# Nanobody design against a molybdopterin synthase sulfur carrier subunit

Target, a bacterial molybdopterin synthase sulfur carrier subunit: MNGPDGLMLVTVKFLASYAEQVGEDEVDLMLPPSSTVADLLDQLRQRFPRWGKMVDQPLVARNLEYVRPEQVLEDGDEVAFFPPVSGG

Starting nanobody, numbered sequentially along the chain: QVQLVESGGGLVQAGGSLRLSCAASGFIYGEQATGWYRQAPGKEREFVAAIFSIGGITYYADSVKGRFTISRDNAKNTVYLQMNSLKPEDTAVYYCAVIATRSRRSSRVPDYWGQGTQVTVSS

Here is the predicted structure of the unmutated complex.
Amino acid sequence: MNGPDGLMLVTVKFLASYAEQVGEDEVDLMLPPSSTVADLLDQLRQRFPRWGKMVDQPLVARNLEYVRPEQVLEDGDEVAFFPPVSGG
Amino acid sequence: QVQLVESGGGLVQAGGSLRLSCAASGFIYGEQATGWYRQAPGKEREFVAAIFSIGGITYYADSVKGRFTISRDNAKNTVYLQMNSLKPEDTAVYYCAVIATRSRRSSRVPDYWGQGTQVTVSS
């Protein structure tokens, strides 16, 4: 059976202290097409509310390149979130 | 155990309306979204609409945008698909599906599926 079309799959990596705060080091999410890093961050803050309340201006890398919140995501992207100062 | 039960399908004339329901039972770890998919005879299953559990964000396939509305009643743990201005091309088995946040996915297929409900739109 072919999988559904219309949503994209993004892999999220939580690095350094974020992994401990979230309780996961890697999760997969499905997002509407044309979702941005900012949209992804909003979903993550709500999914992991303790982390969401603590996180402030994370560094974000899309496929190993630093990006801004306005960056549009594509199906299959890997998005890593880093704290600005390693607490780990 | 997670179970999804669709209801509300049936036979309707073109231009008519139907409201599908998807009642969920059981616990779904990491539930992210509930969606509707459909499969017409001889075609592959296709995405119709989704509603995200947090934030209530909705997303629609272009073919149904403006005609279908997905909604959620959290108290009843039920997701609805209001289908208006139905066309013969909407004839399909409609499946409710739940997408969960996972540590690793091997496919883009939703994690849990209902058994489907038939919608037939006559001209």

Binding was never measured; all structures and outcomes here came from a structure prediction model.

## CDR2 and CDR3 along the target's loops and strands

Upon the replacements I54L, Y59F, V109I and P110Y, the complex was predicted to form less readily. In the binder's CDR2, Ile54 had rested against the target's helical Gln46, and Tyr59 against its loop residues Gly6, Leu7, Pro32 and Pro33. CDR3 positions 109 and 110 had no stable partners. The mutant could not be placed reliably, leaving the cause open, and the starting design remained the current lead.

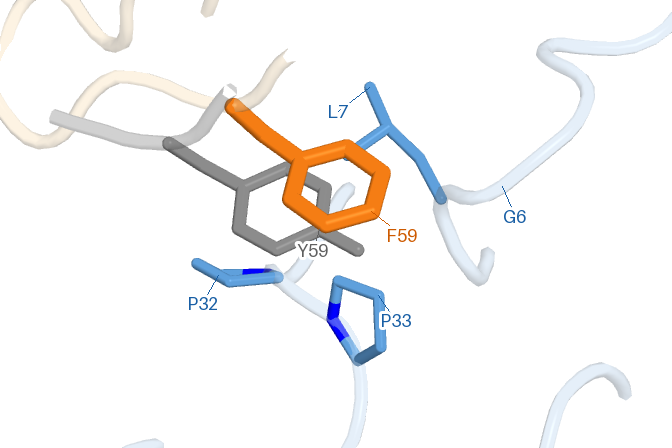
Y59F beside target Gly6, Leu7, Pro32 and Pro33, with the old side chain gray, the new one orange and target residues blue. Throughout, dashed lines are the polar contacts of just the one model drawn; a bond that most other predictions lack is treated as absent in the text.

S103G with V109W, both in CDR3, appeared to improve predicted binding, and this mutant became the current lead. Ser103 had only grazed target Glu24, Glu26, Val27 and Asp28, whereas Gly103 took over the backbone hydrogen bond to Asp28 from binder Arg102. Trp109 reached target Gly3 and Pro4, where valine had found no steady partner. Glycine's flexibility may have let the loop meet the strand while the large ring covered new surface, though their contributions were not separated.

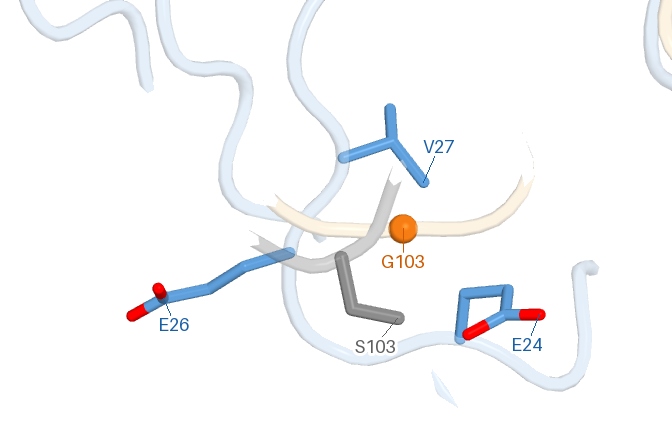
S103G near target Glu24, Glu26 and Val27.

The modelled interaction of the S53R, Y59G, G103R, R105Q mutant lost much strength against the current lead, and no dependable pose emerged. Binder Ser53 had been free of stable contacts, but Tyr59 had covered target Gly6 and Pro33, and both Gly103 and Arg105 had hydrogen-bonded to target Asp28 through their backbones. Removing a ring and disturbing that stretch of CDR3 could each have been costly.

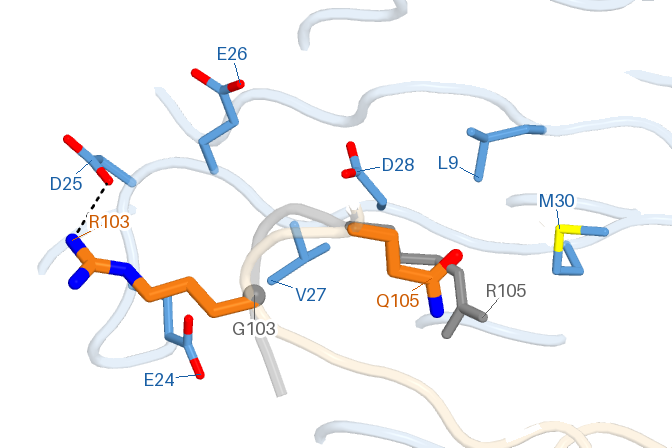
R105Q and G103R with target Leu9, Glu24 through Asp28, and Met30.

With R102G and W109I in CDR3, the complex was predicted to form far less readily, and its arrangement was uncertain. Arg102 had merely brushed target Glu24 and Arg47, while Trp109 had lain against Gly3 and Pro4. The lost ring was the likelier cause, since a short, branched isoleucine offers proline no flat face.

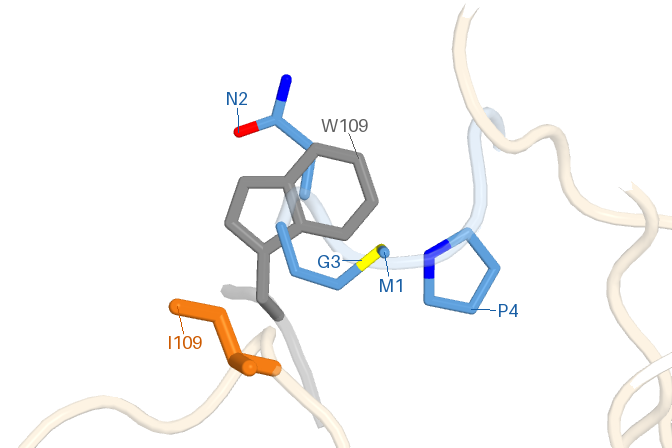
W109I beside target Met1, Asn2, Gly3 and Pro4.

E31R, F52I, I54V and G103V together appeared to impair predicted binding severely. Glu31 in CDR1 had no regular partner, but binder Phe52 had nestled against target Leu7, Leu31 and Pro32, and Ile54 against Gln43 and Gln46. The mutant shrank both CDR2 side chains and put a branched residue where Gly103 had bonded to the target strand. Without a credible pose, no single replacement could be blamed.

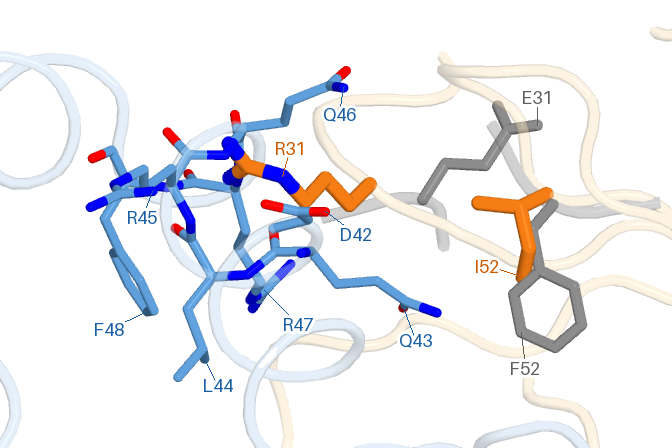
F52I and E31R, overlaid on the earlier design's pose, with target Asp42 through Phe48.

The F52A, Y59T, T101R, R104H mutant made a far weaker predicted interaction than the current lead and had no settled placement. It removed both CDR2 rings from the target's loops. In CDR3, Thr101 had hydrogen-bonded to target Asp28 and Arg47, and Arg104 had formed salt bridges with Glu26 and Asp28, which a mostly neutral histidine would struggle to keep.

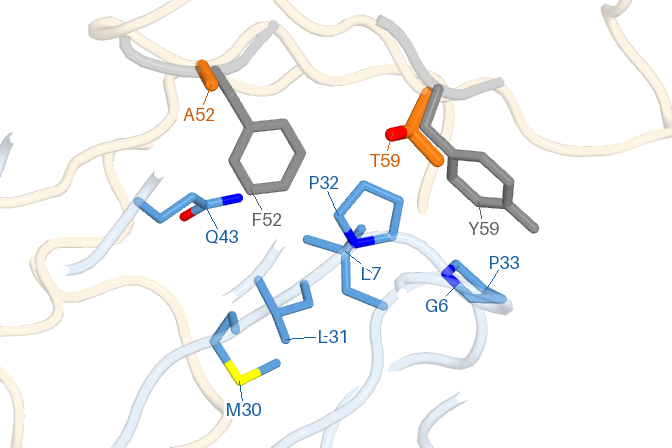
Y59T and F52A, overlaid on the earlier design's pose, near target Gly6, Leu7 and Met30 through Pro33.

Upon E31V, G103S, R104P and W109L, the modelled complex formed far less readily, with no trustworthy pose. Binder Glu31 had no steady contact to lose. Proline at 104, however, removed the charge facing target Glu26 and Asp28 and probably constrained the backbone next to position 103, while leucine replaced the ring over target Gly3 and Pro4.

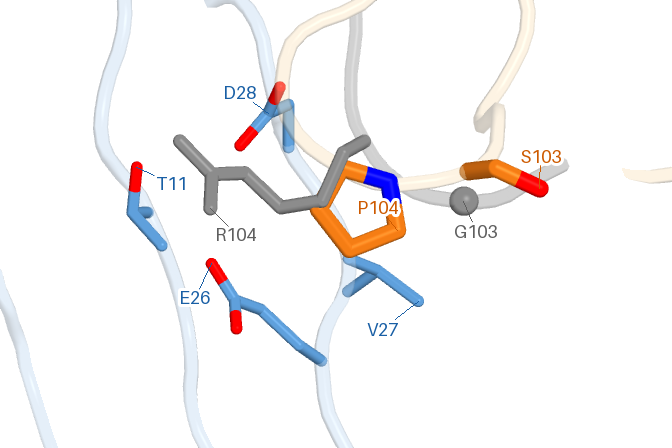
R104P and G103S with target Thr11, Glu26, Val27 and Asp28.

## CDR1 and the surface around target Leu9 and Met30

Q32R with Y59T appeared to impair binding greatly in the prediction, which gave no reliable placement. Gln32 in CDR1 had touched target Leu29 and hydrogen-bonded to the backbone of Met30, a spacing that the longer, charged arginine might not match. Threonine at binder position 59 was also probably too small to span target Gly6 and Pro33.

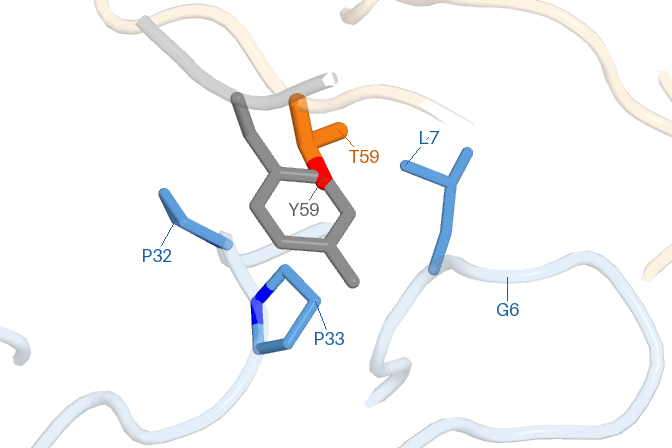
Y59T beside target Gly6, Leu7, Pro32 and Pro33.

The computed interaction of the G30E, R108T mutant fell far below that of the current lead, and its pose was unresolved. Gly30 in CDR1 had only skimmed target Arg47. Arg108 in CDR3 had lain along target Asn2, Gly3 and Leu9 and formed a salt bridge with Asp75. Threonine has neither that reach nor that charge, which plausibly contributed.

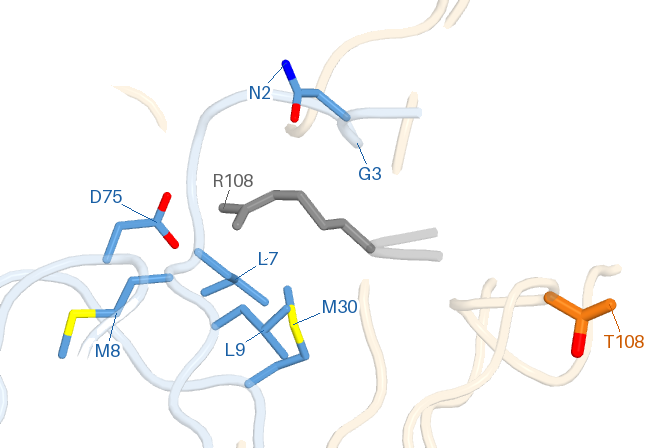
R108T, overlaid on the earlier design's pose, near target Asn2, Gly3, Leu9, Met30 and Asp75.

With G30F and R105Y, the complex was predicted to form less readily. Binder Phe30 made only glancing contact with target Arg47, as glycine had. Tyr105 kept the backbone hydrogen bond to target Asp28 and added contact with Leu9 and Met30. These contacts did not explain the decline, although losing a positive charge near an acidic strand may have mattered.

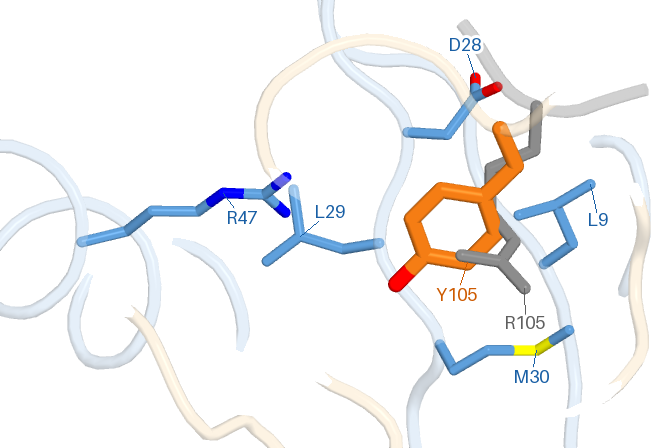
R105Y with target Leu9, Asp28, Leu29, Met30 and Arg47.

G103L with W109F appeared to impair predicted binding sharply, leaving no convincing pose. Leucine added bulk where binder Gly103 had met the backbone of target Asp28, and phenylalanine offered target Gly3 and Pro4 a smaller ring than tryptophan. As with the earlier replacements of Gly103, a companion change obscured the cause.

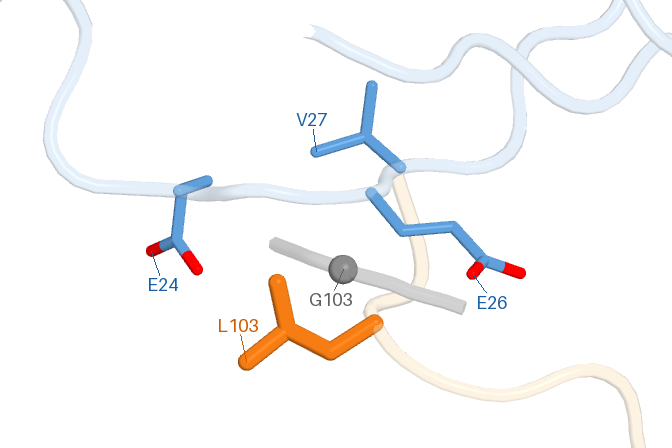
G103L near target Glu24, Glu26 and Val27.

## The base of CDR3 and the patch around target Leu7

The predicted interaction of the P110Y, D111A mutant gained strength, and it became the current lead. Neither CDR3 position contacted the target steadily before or after, but the pose shifted. Framework Tyr37 gained contact with target Asp5 and a hydrogen bond to its backbone, and binder Gln32 settled against Met30. Meanwhile, binder Phe47, Ile54 and Tyr59 lost contact with target Leu7, Gln43 and Gly6, respectively. The benefit was presumably indirect, through loop shape or the removal of a negative charge facing an acidic protein.

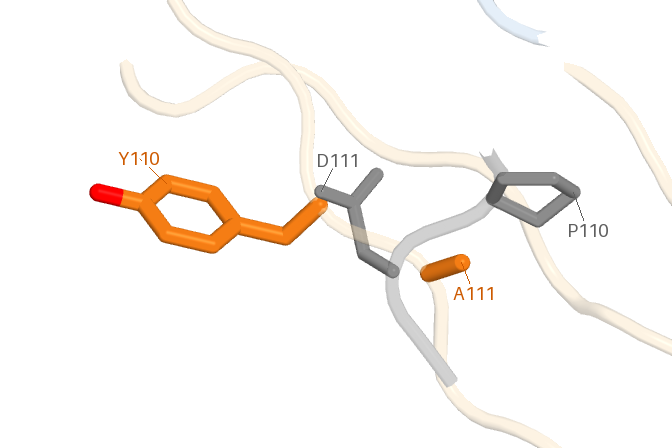
P110Y and D111A, with the old binder overlaid on the new pose and no target residue close enough to draw.

Upon F52I and I99Y, the complex was predicted to form more readily, and both were carried forward. Ile52 kept target Leu31 and Pro32 but gave up Leu7 and Met30, which Tyr99 in CDR3 contacted along with Pro4, just as isoleucine had. Binder Ala50, Ile57 and Trp109 gained target Leu7, Pro32 and Leu9, respectively, while Thr101 lost its packing against Asp28. A smaller residue at 52 may have complemented a larger one at 99, which would fit F52I having fared differently in the earlier mutant.

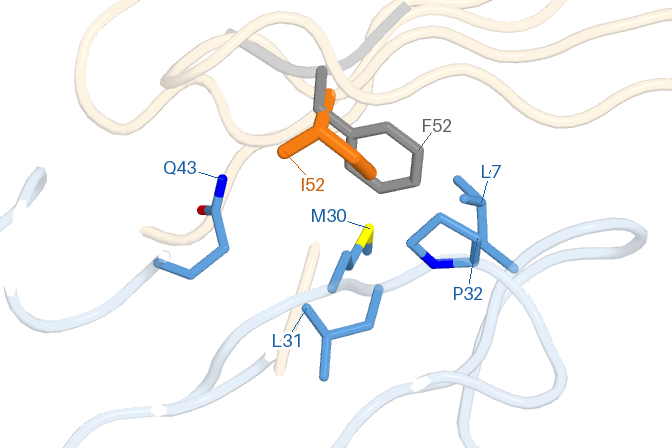
F52I with target Leu7, Met30, Leu31, Pro32 and Gln43.

I57A with Y99V appeared to impair modelled binding markedly. Ile57 in CDR2 had bridged target Pro32 and Gln43, whereas alanine scarcely reached Gln43. Binder Val99 kept target Pro4 and Met30 but lost Leu7, and the backbone hydrogen bond from binder Ile54 to Gln43 disappeared. Both smaller side chains probably left hydrophobic surface poorly covered.

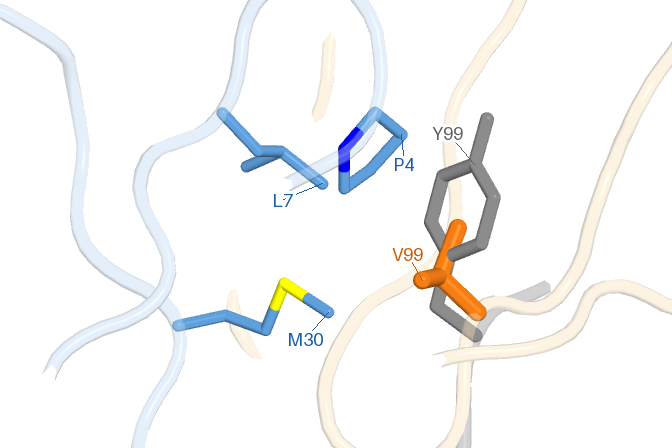
Y99V with target Pro4, Leu7 and Met30.

## CDR3 and the target's N-terminal loop

The I52F, I57S, R104P, W109L mutant lost much predicted strength against the current lead. Binder Phe52 regained target Leu7 and Met30, but Ser57 let go of Pro32 and Gln43, and position 104 lost its faint contact with Glu26. Leu109 left the target's Asn2, Gly3 and Pro4 and lay along Leu9 and Asp28 through Met30. In the shifted pose, binder Ser107 bonded to the target strand, while Tyr37 lost Asp5 and Ile54 lost its bond to Gln43. The new strand contacts apparently could not replace the hold on the loops and helix.

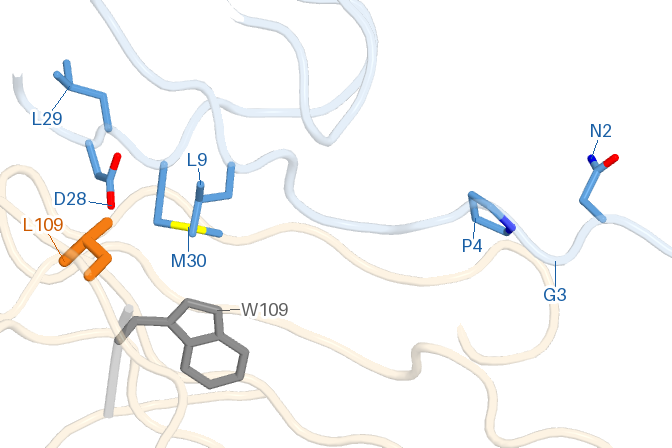
W109L with target Asn2 through Pro4, Leu9, and Asp28 through Met30.

With A100S, R102G, R104S and W109Y in CDR3, the complex was predicted to form more readily, giving a new current lead. Positions 100, 102 and 104 made no stable contacts, and Arg104 had by then only grazed target Glu26. Tyr109 kept a ring against target Gly3, Pro4 and Met30, though it lost Leu9 and the hydrogen bond to Asn2. Binder Thr101 gained contact with target Asp28 and a hydrogen bond to its backbone, and Tyr59 recovered Gly6. Shedding idle arginines may have helped the loop settle, but no replacement was tested alone.

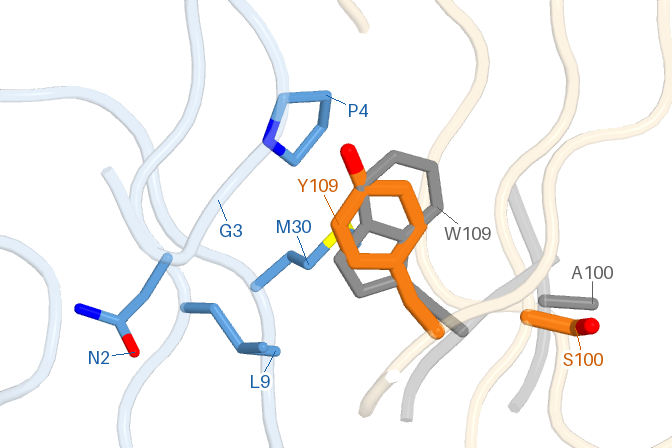
W109Y and A100S near target Asn2, Gly3, Pro4, Leu9 and Met30.

A33W with R108Q appeared to impair predicted binding heavily, and the mutant could not be positioned with confidence. Ala33 in CDR1 had sat against target Leu7, probably with little room for tryptophan. Binder Arg108 had touched target Leu9, hydrogen-bonded to Thr11 and formed a salt bridge with Asp28, which neutral glutamine could not reproduce.

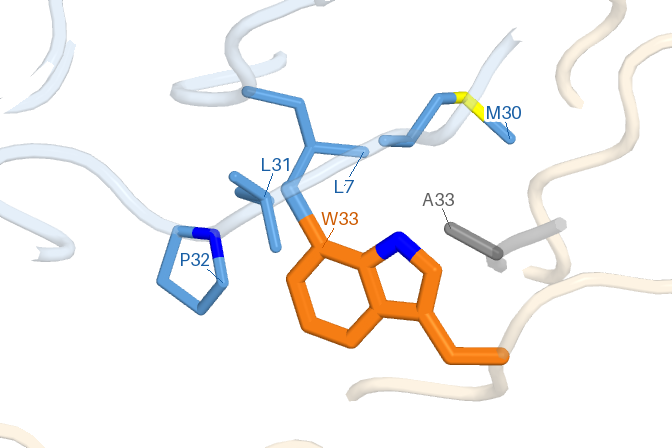
A33W beside target Leu7, Met30, Leu31 and Pro32.

## The resulting interface

The best design carried F52I, I99Y, A100S, R102G, S103G, R104S, V109Y, P110Y and D111A. It was predicted to bind far better than the starting nanobody, with a confidently modelled interface.

Its sequence: QVQLVESGGGLVQAGGSLRLSCAASGFIYGEQATGWYRQAPGKEREFVAAIISIGGITYYADSVKGRFTISRDNAKNTVYLQMNSLKPEDTAVYYCAVYSTGGSRSSRYYAYWGQGTQVTVSS

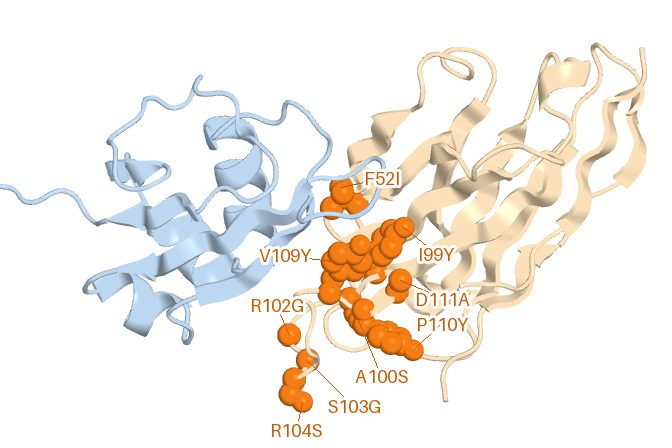
The whole final complex, with the target pale blue, the binder pale orange and side chains that differ from the start shown as orange spheres.

The predictions favored broad coverage of target Gly3, Pro4, Leu7 and Met30, supplied by tyrosines at binder positions 99 and 109, with small alanines at 33 and 50 against Leu7. Framework Tyr37 and Phe47 held target Asp5. In CDR2, isoleucines at 52, 54 and 57 and the ring of Tyr59 covered target Leu31 through Pro33 and the helix at Gln43, Gln46 and Arg47. The target strand from Asp28 to Met30 suited polar partners: binder Gln32 and Thr101 bonded to its backbone, and Arg108 paired with the Asp28 side chain.

Because replacements always came in groups, the cautions remain inferences. The predictions disfavored mutants with aliphatic replacements at binder position 109, smaller residues at 57 or 99, added bulk at 33, or loss of Gln32, Tyr59 or Arg108. They also favored keeping Gly103, although it made no steady contact in the best design, where the arginines at 102 and 104 were no longer needed.